# Nanobody substitutions against L antigen family member 3

The target was L antigen family member 3 from Anthoathecata.

Target sequence: MEDKLFIYELELNVPFPTQRYAEIAYNTLRVDKEPSRGGCRKTISVNKCILTIALKAKEARVLRTASNSIFDHLSLIIETIDRFGPQVSSNS

Starting nanobody, numbered sequentially along its chain: EVQLVESGGGLVQPGGSLRLSCAASGRTSSIYAMGWFRQAPGQEREFVALIFWKSGTTDYSDSAKGRFTISRDNAKNTVYLQMNSLKPEDTGVYFCAARAVSRTTSYYWGQGTQVTVSS

Modelled complex:
């Protein structure tokens, strides 16, 4: 019954250079507000270097809006880590 | 506009501790993340620690892990760097940095505070 209501689905599997970066993204994304009330379900998990984001929605429009929001937040997180992250080009 | 002012630097013996502060003023509501960088003479500026403002999530360089702690005081718009078990290689100018996001993304730097670890 529950799956009948949420027929629009998207799964993102985002690889990060390190497990630490994937975990930072996980912890930052999971405190953000849900994309829409009652019309979208978001599940976030991390395994090693892979961040998985699953979206389910009752309407295609809701899924599209939620997806765009997630991409925007991922971009912001990645740019912040890149600008503030450790230098990995050499050991010094 | 965001202005950053560091304080707390000084001279300390190896094994000692220092606490750096960085107070943010101006359009502080746009701050997304803050962090600390350091630069020794003749070296490139290197990452030390960051904190995401909303989530409180932190990250550290390998050299800082286990010895340094970044924290924040939301009411004062201030970030701290507690540095313990200091070593001579920690010597340098420590800069506070902020990433602010509104309609555009902006990066701000403080003027730095000197930390010297010497016996």
């Amino acid at each position: 019954m529950e799956d009948k209501l949420f027929i629009y689905e998207l799964e993102l599997n985002v690889p990060f250079p390190t497990q630490r970066y994937a975990e930072i993204a996980y912890n930052t994304l999971r405190v953000d507000k849900e994309p829409s009330r009652g019309g979208c379900r978001k599940t976030i998990s991390v395994n090693k270097c892979i961040l998985t984001i699953a979206l389910k929605a009752k309407e295609a429009r809701v899924l599209r809006t939620a997806s765009n929001s997630i991409f925007d937040h991922l971009s912001l997180i990645i740019e912040t880590i890149d600008r503030f992250g450790p230098q990995v080009s050499s050991n010094s | 506009e965001v202005q950053l002012v560091e304080s707390g630097g000084g001279l300390v013996q190896p094994g000692g501790s220092l606490r750096l502060s960085c107070a943010a003023s101006g359009r502080t509501s746009s701050i997304y993340a803050m962090g600390w960088f350091r630069q020794a003479p003749g070296q490139e500026r290197e990452f030390v620690a960051l904190i995401f403002w909303k989530s409180g999530t932190t990250d550290y360089s390998d050299s800082a892990k286990g010895r340094f702690t970044i924290s924040r005081d939301n009411a004062k718009n201030t970030v701290y760097l507690q540095m313990n078990s200091l070593k001579p290689e920690d010597t340098g100018v420590y800069f506070c940095a902020a990433r602010a996001v509104s309609r555009t993304t902006s990066y701000y730097w403080g003027q730095g505070t000197q930390v010297t670890v010497s016996s």

All structures and changes in binding described here were computed, not measured.

## Around the target's Phe84 and Arg20

Step 1 changed the binder's alanine 33 to isoleucine and arginine 99 to asparagine. Ala33, in CDR1, grazed the target's Thr80 and Phe84. Arg99, in CDR3, lay against both, formed a salt bridge with Glu79, and hydrogen-bonded to Thr80 and the backbone of Leu76 and Glu79. The pair scored below the starting design. No reliable binding arrangement emerged, and neither substitution could be blamed alone.

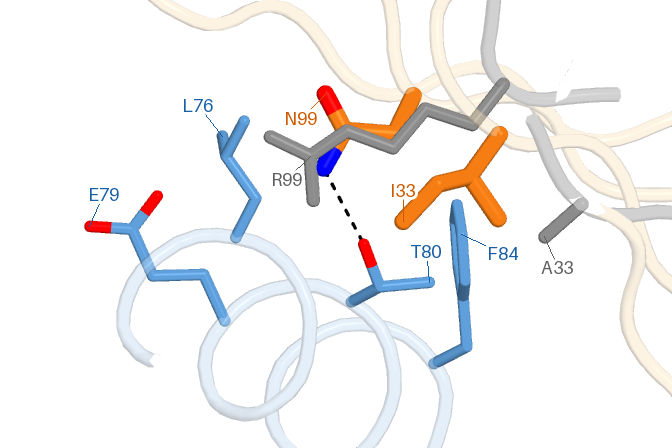
Arginine 99 to asparagine and alanine 33 to isoleucine, with old side chains gray, new ones orange, and target Leu76, Glu79, Thr80 and Phe84 blue. Each close-up shows one of several predicted models, with close polar atoms joined by dashes; a bond that most other predictions lack is treated as absent in the text.

Step 2, again from the starting design, changed aspartate 59 to tyrosine and alanine 98 to isoleucine. Asp59, in CDR2, formed a salt bridge with the target's Arg20 and touched Ile24, while Ala98, in CDR3, skimmed Phe84. Computed binding went down. The modelled complex was too uncertain to show why.

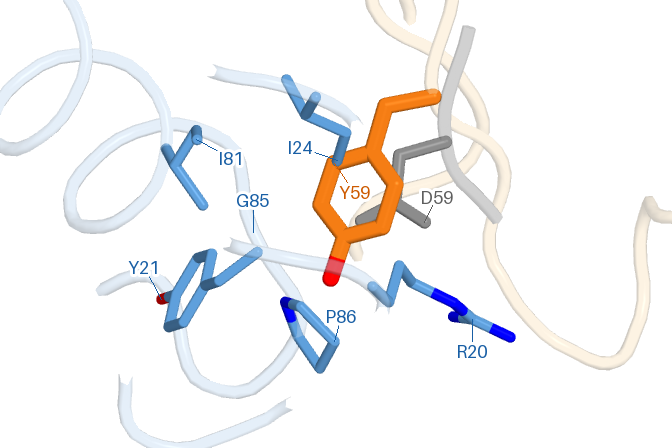
Aspartate 59 to tyrosine, near target Arg20, Tyr21, Ile24 and Ile81.

## CDR2 across the target's helices

Step 3 changed serine 55 to alanine, where the serine rested on the target's Val31. The substitution was predicted to be helpful and gave a new running best. Ala55 touched both Thr28 and Val31, and the binder's Thr57 gained a hydrogen bond to Thr28, although Arg99 lost its bond to the Glu79 backbone. A methyl group probably suited this partly nonpolar patch better than a hydroxyl did.

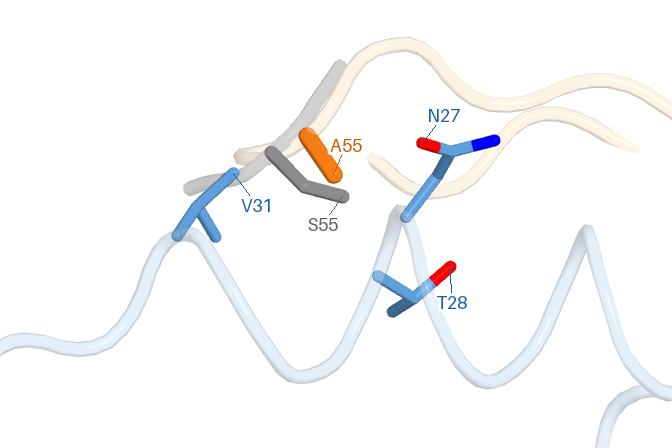
Serine 55 to alanine, beside target Asn27, Thr28 and Val31.

Step 4 changed leucine 50 to phenylalanine, at a position against the target's Thr80 and Phe84. It scored level with the running best and was not kept. The ring also reached Ile81, suggesting that there was room for extra bulk but little reward for it.

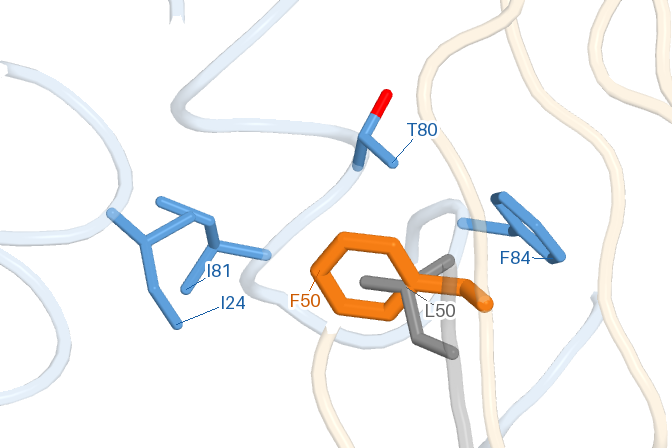
Leucine 50 to phenylalanine, among target Ile24, Thr80, Ile81 and Phe84.

Step 5 changed phenylalanine 52 to leucine. The ring had spanned two target helices, touching Ile24 and Thr28 on one and Ile77, Thr80 and Ile81 on the other. The variant scored below the running best. Leu52 retained only Thr28, and the neighbouring Ala55 and Thr57 lost contacts too, so leucine seemed too small to bridge the helices.

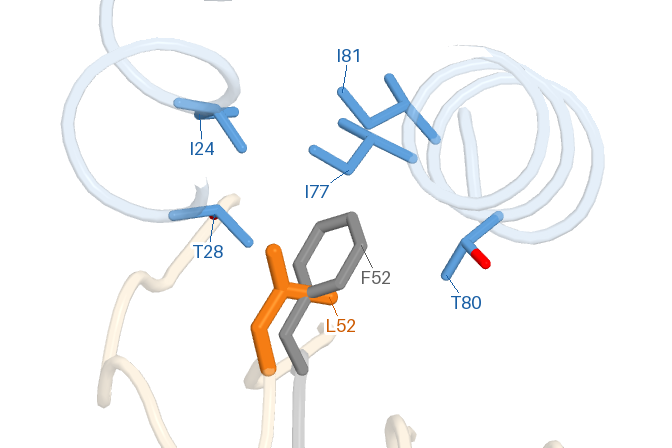
Phenylalanine 52 to leucine, with target Ile24, Thr28, Ile77, Thr80 and Ile81.

## CDR1 and CDR3 along the target's His73 to Phe84

Step 6 changed tyrosine 32 to threonine in CDR1. The tyrosine had lain against the target's His73 and Leu76, hydrogen-bonding to the histidine. This was predicted to be harmful. The binder could not be placed with confidence, leaving the loss of ring packing only a plausible explanation.

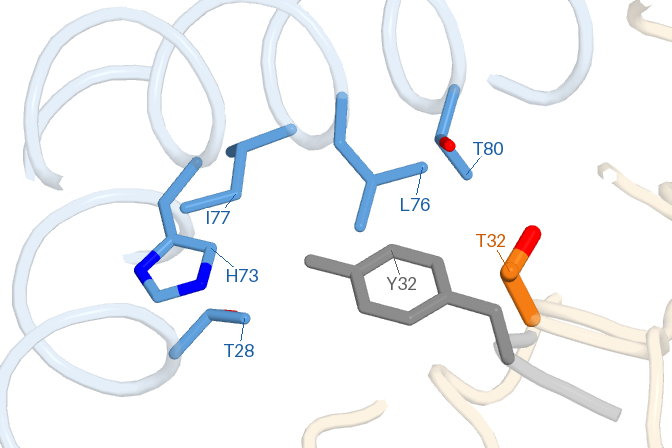
Tyrosine 32 to threonine, near target His73, Leu76, Ile77 and Thr80.

Step 7 changed arginine 103 to glycine and tyrosine 107 to methionine, both in CDR3. Arg103 had no lasting contact, whereas Tyr107 hydrogen-bonded to the target's Glu79 and touched Phe84. Computed binding went up, and both substitutions joined Ala55 in the running best. Met107 stayed on Phe84, and Gly103 remained unengaged. Elsewhere, the binder's Tyr32 reached Thr80, its Asp62 paired with Arg20, and its Arg99 regained the bond to the Glu79 backbone. A more pliable loop may have improved the overall fit, but the two effects were not separated.

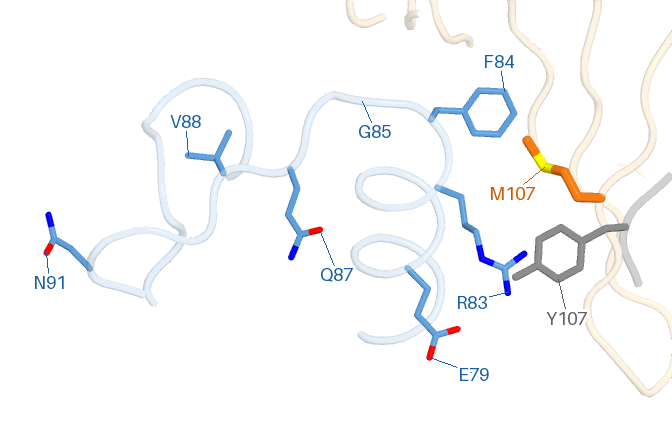
Tyrosine 107 to methionine, near target Glu79, Arg83 and Phe84.

Step 8 changed tyrosine 32 to asparagine, replacing a ring that now touched the target's His73, Leu76 and Thr80. The result scored below the running best. Asn32 kept Leu76 and hydrogen-bonded to Thr80 but lost His73. The new bond apparently could not make up for the ring's reach.

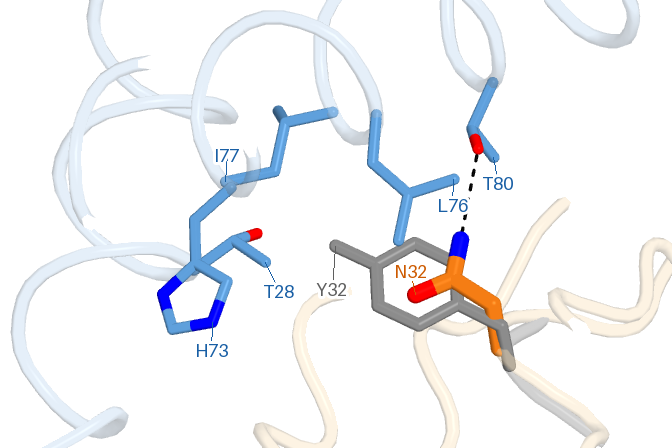
Tyrosine 32 to asparagine, beside target His73, Leu76 and Thr80.

## The central patch and its CDR1 edge

Step 9 changed phenylalanine 52 to tyrosine, adding a hydroxyl to the ring amid the target's Ile24, Thr28, Ile77 and Thr80. Computed binding went down sharply. Tyr52 kept those contacts and hydrogen-bonded to the Ile77 backbone, while the target's Arg20 lost its links to the binder's Tyr60 and Asp62 and gained one to Thr58. Burying a hydroxyl among largely nonpolar groups may have cost more than the bond returned.

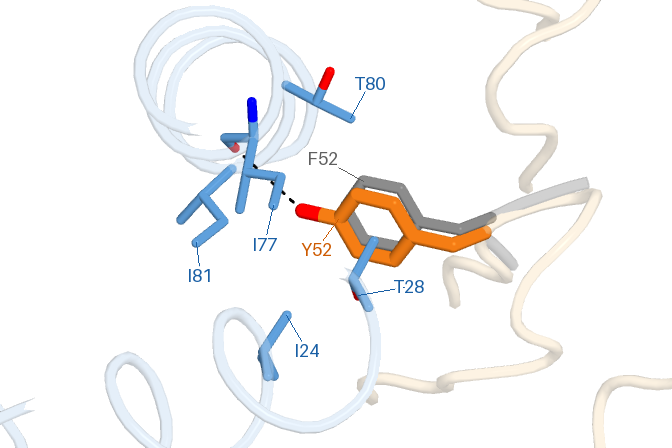
Phenylalanine 52 to tyrosine, among target Ile24, Thr28, Ile77 and Thr80.

Step 10 changed tyrosine 32 to phenylalanine and threonine 58 to lysine. Tyr32 hydrogen-bonded to the target's His73 and also touched Leu76 and Thr80, while Thr58, in CDR2, only brushed Ile24. The pair was predicted to be harmless but brought no gain and was not carried forward. Phe32 lay against His73, Leu76 and Ile77, and Lys58 found no stable partner. Unless the two effects cancelled, the ring at position 32 seemed to matter more than its hydroxyl.

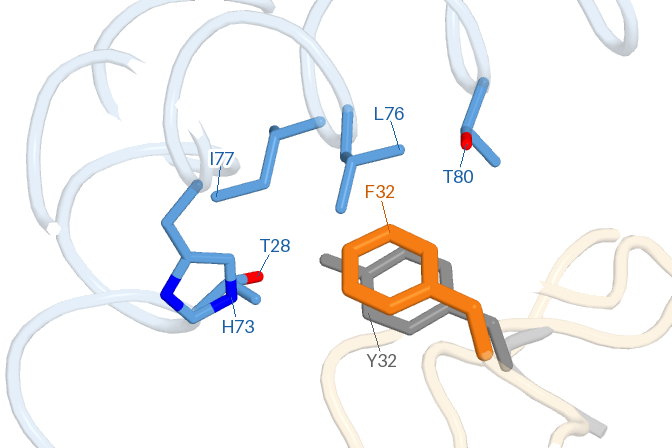
Tyrosine 32 to phenylalanine, with target His73, Leu76, Ile77 and Thr80.

## CDR2 along the target's Arg20 to Val31

Step 11 changed aspartate 59 to tyrosine on its own, replacing the residue that paired with the target's Arg20 and touched Ile24. It scored below the running best. Tyr59 spread over Arg20, Tyr21, Ile24 and Ile81 and hydrogen-bonded to Tyr21. However, the binder's Tyr32 lost its packing against His73, and its Tyr60 lost a backbone bond to Arg20. The bulky ring may have shifted the binder on its site.

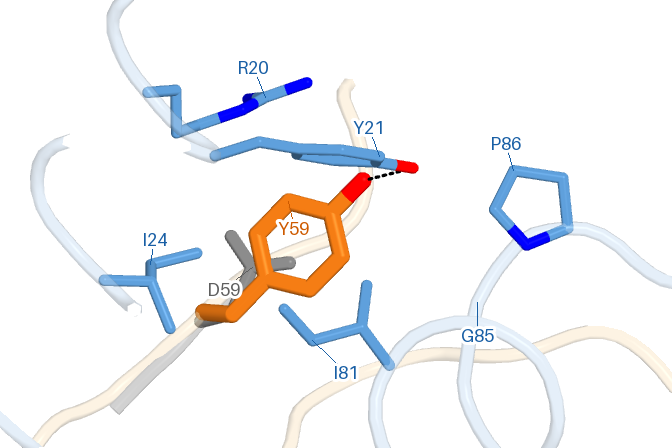
Aspartate 59 to tyrosine, beside target Arg20, Tyr21, Ile24 and Ile81.

Step 12 changed aspartate 59 to serine, at the same contact with the target's Arg20 and Ile24. Computed binding held roughly steady, and the aspartate stayed. Ser59 made no salt bridge and scarcely met Ile24. That bridge therefore seemed dispensable, pointing to size rather than lost charge as tyrosine's problem.

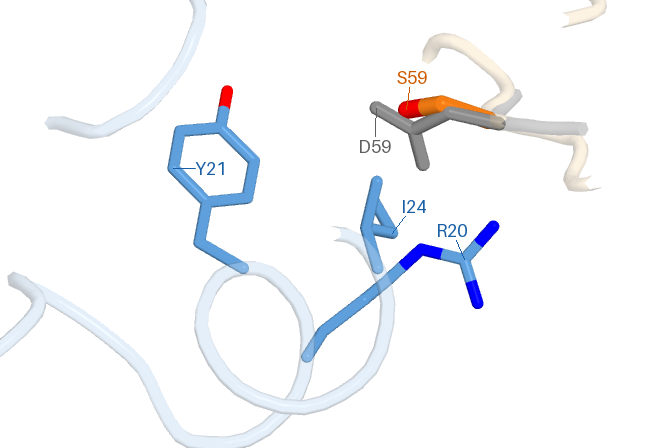
Aspartate 59 to serine, near target Arg20, Tyr21 and Ile24.

Step 13 changed alanine 55 to serine, restoring the original residue where alanine touched the target's Thr28 and Val31. The reversal was predicted to be harmful. Ser55 kept only Val31, and the binder's Tyr32 came away from His73. Like step 3, this suggested a preference for a small nonpolar side chain.

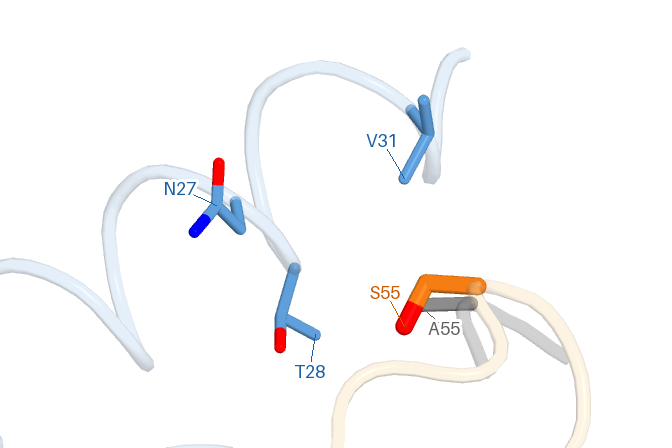
Alanine 55 to serine, with target Asn27, Thr28 and Val31.

## Around the target's Thr80 and Phe84

Step 14 changed glycine 35 to proline at the end of CDR1, where the glycine lightly touched the target's Phe84. Computed binding went down. Pro35 made no consistent contact, and the binder's Tyr32 traded His73 and Thr80 for Ile77. Proline's constrained backbone may have displaced the loop.

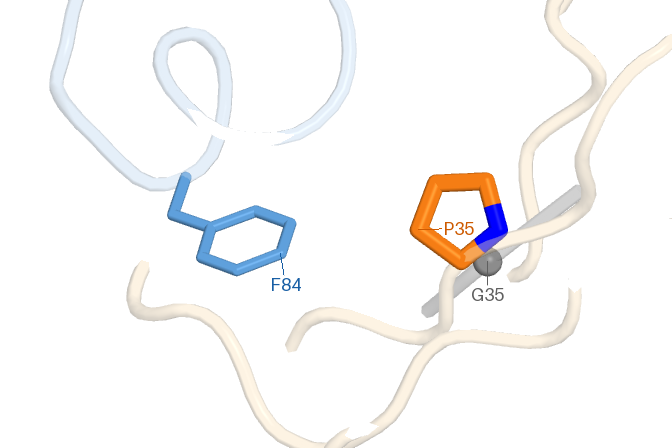
Glycine 35 to proline, near target Phe84.

Step 15 changed the binder's tyrosine 32 to aspartate, where the ring met the target's His73, Leu76 and Thr80. The variant scored far below the running best. The aspartate made only a hydrogen bond to Thr80, and the binder's Lys54 lost its salt bridge to the target's own Asp32. Placing a charge by this nonpolar surface probably compounded the loss of the ring.

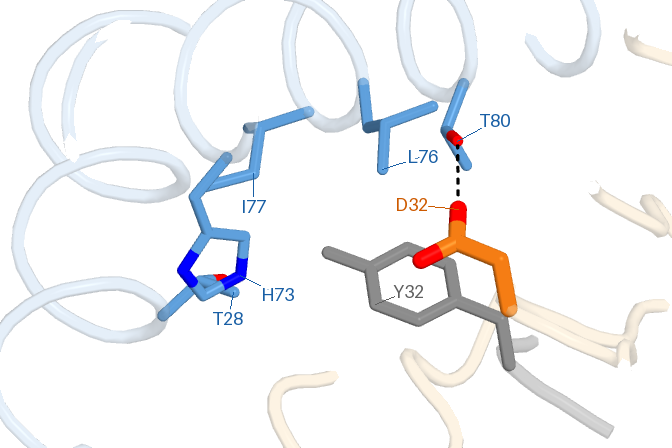
Tyrosine 32 to aspartate, beside target His73, Leu76 and Thr80.

Step 16 changed phenylalanine 52 to leucine again, now with Gly103 and Met107 present. The ring had touched the target's Ile24, Thr28, Ile77 and Thr80. The substitution was predicted to be very harmful. Leu52 once more reached only Thr28, and the binder's Asp62 lost its salt bridge to Arg20, supporting the idea that the ring tied the binder to both helices.

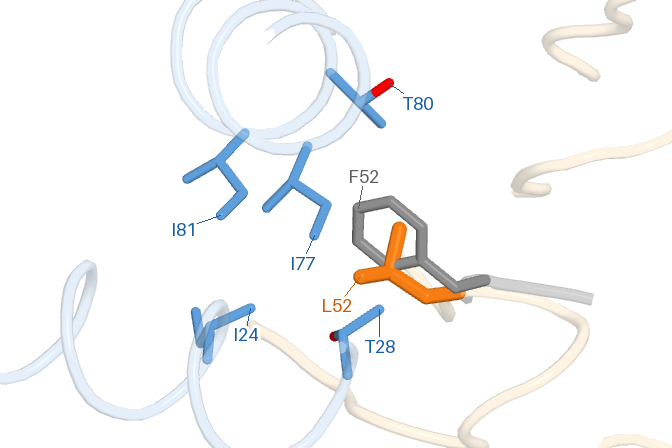
Phenylalanine 52 to leucine, among target Ile24, Thr28, Ile77 and Thr80.

Step 17 changed arginine 99 to leucine. The arginine formed a salt bridge with the target's Glu79, hydrogen-bonded to its backbone and to Thr80, and touched Phe84, while lying near the positively charged Arg83. The variant scored above the running best and replaced it. Leu99 rested against Thr80 and Arg83, and the binder's Thr105 gained hydrogen bonds to Glu79 and Arg83. Relief of charge repulsion, together with these new bonds, probably outweighed the lost salt bridge.

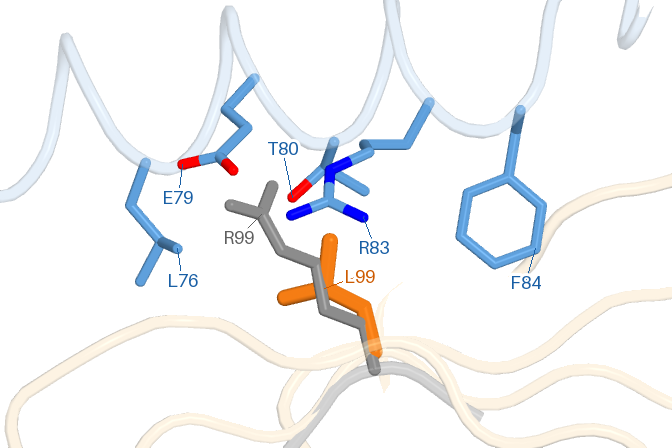
Arginine 99 to leucine, with target Glu79, Thr80, Arg83 and Phe84.

## The interface as a whole

The best design carried serine 55 to alanine, arginine 99 to leucine, arginine 103 to glycine and tyrosine 107 to methionine. It scored far above the starting design, and its interface was predicted with moderate confidence.

Final sequence: EVQLVESGGGLVQPGGSLRLSCAASGRTSSIYAMGWFRQAPGQEREFVALIFWKAGTTDYSDSAKGRFTISRDNAKNTVYLQMNSLKPEDTGVYFCAALAVSGTTSMYWGQGTQVTVSS

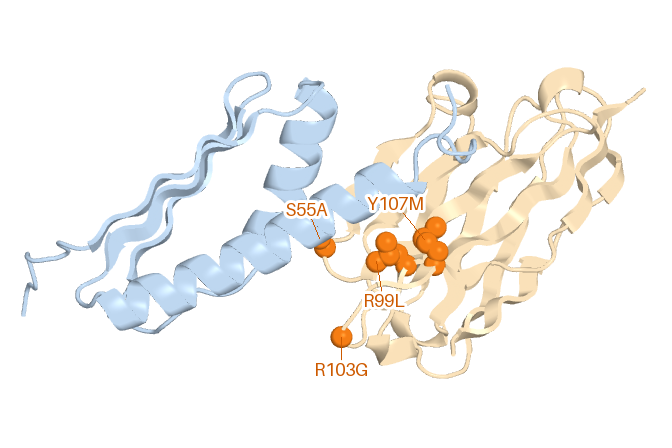
The final complex, with the target pale blue, the binder pale orange and the substituted side chains as orange spheres.

The predictions favored a largely nonpolar binder surface across two target helices. Phenylalanine at binder position 52 bridged them, and an aromatic ring at 32 covered the target's Leu76. The binder's Phe37, Phe47, Leu50, Ala97 and Met107 surrounded the target's Phe84, though only positions 50 and 107 of that group were varied. Alanine was favored over serine at 55, and leucine over arginine at 99, beside the target's Arg83. Gly103 and Met107 were supported only as a pair. Position 50 tolerated phenylalanine, and 59 accepted either aspartate or serine.

The predictions disfavored leucine or tyrosine at 52, small polar or charged residues at 32, proline at 35 and tyrosine at 59. Added contacts alone did not ensure better computed binding, which seemed to depend more on matching each side chain's size and polarity to its surroundings.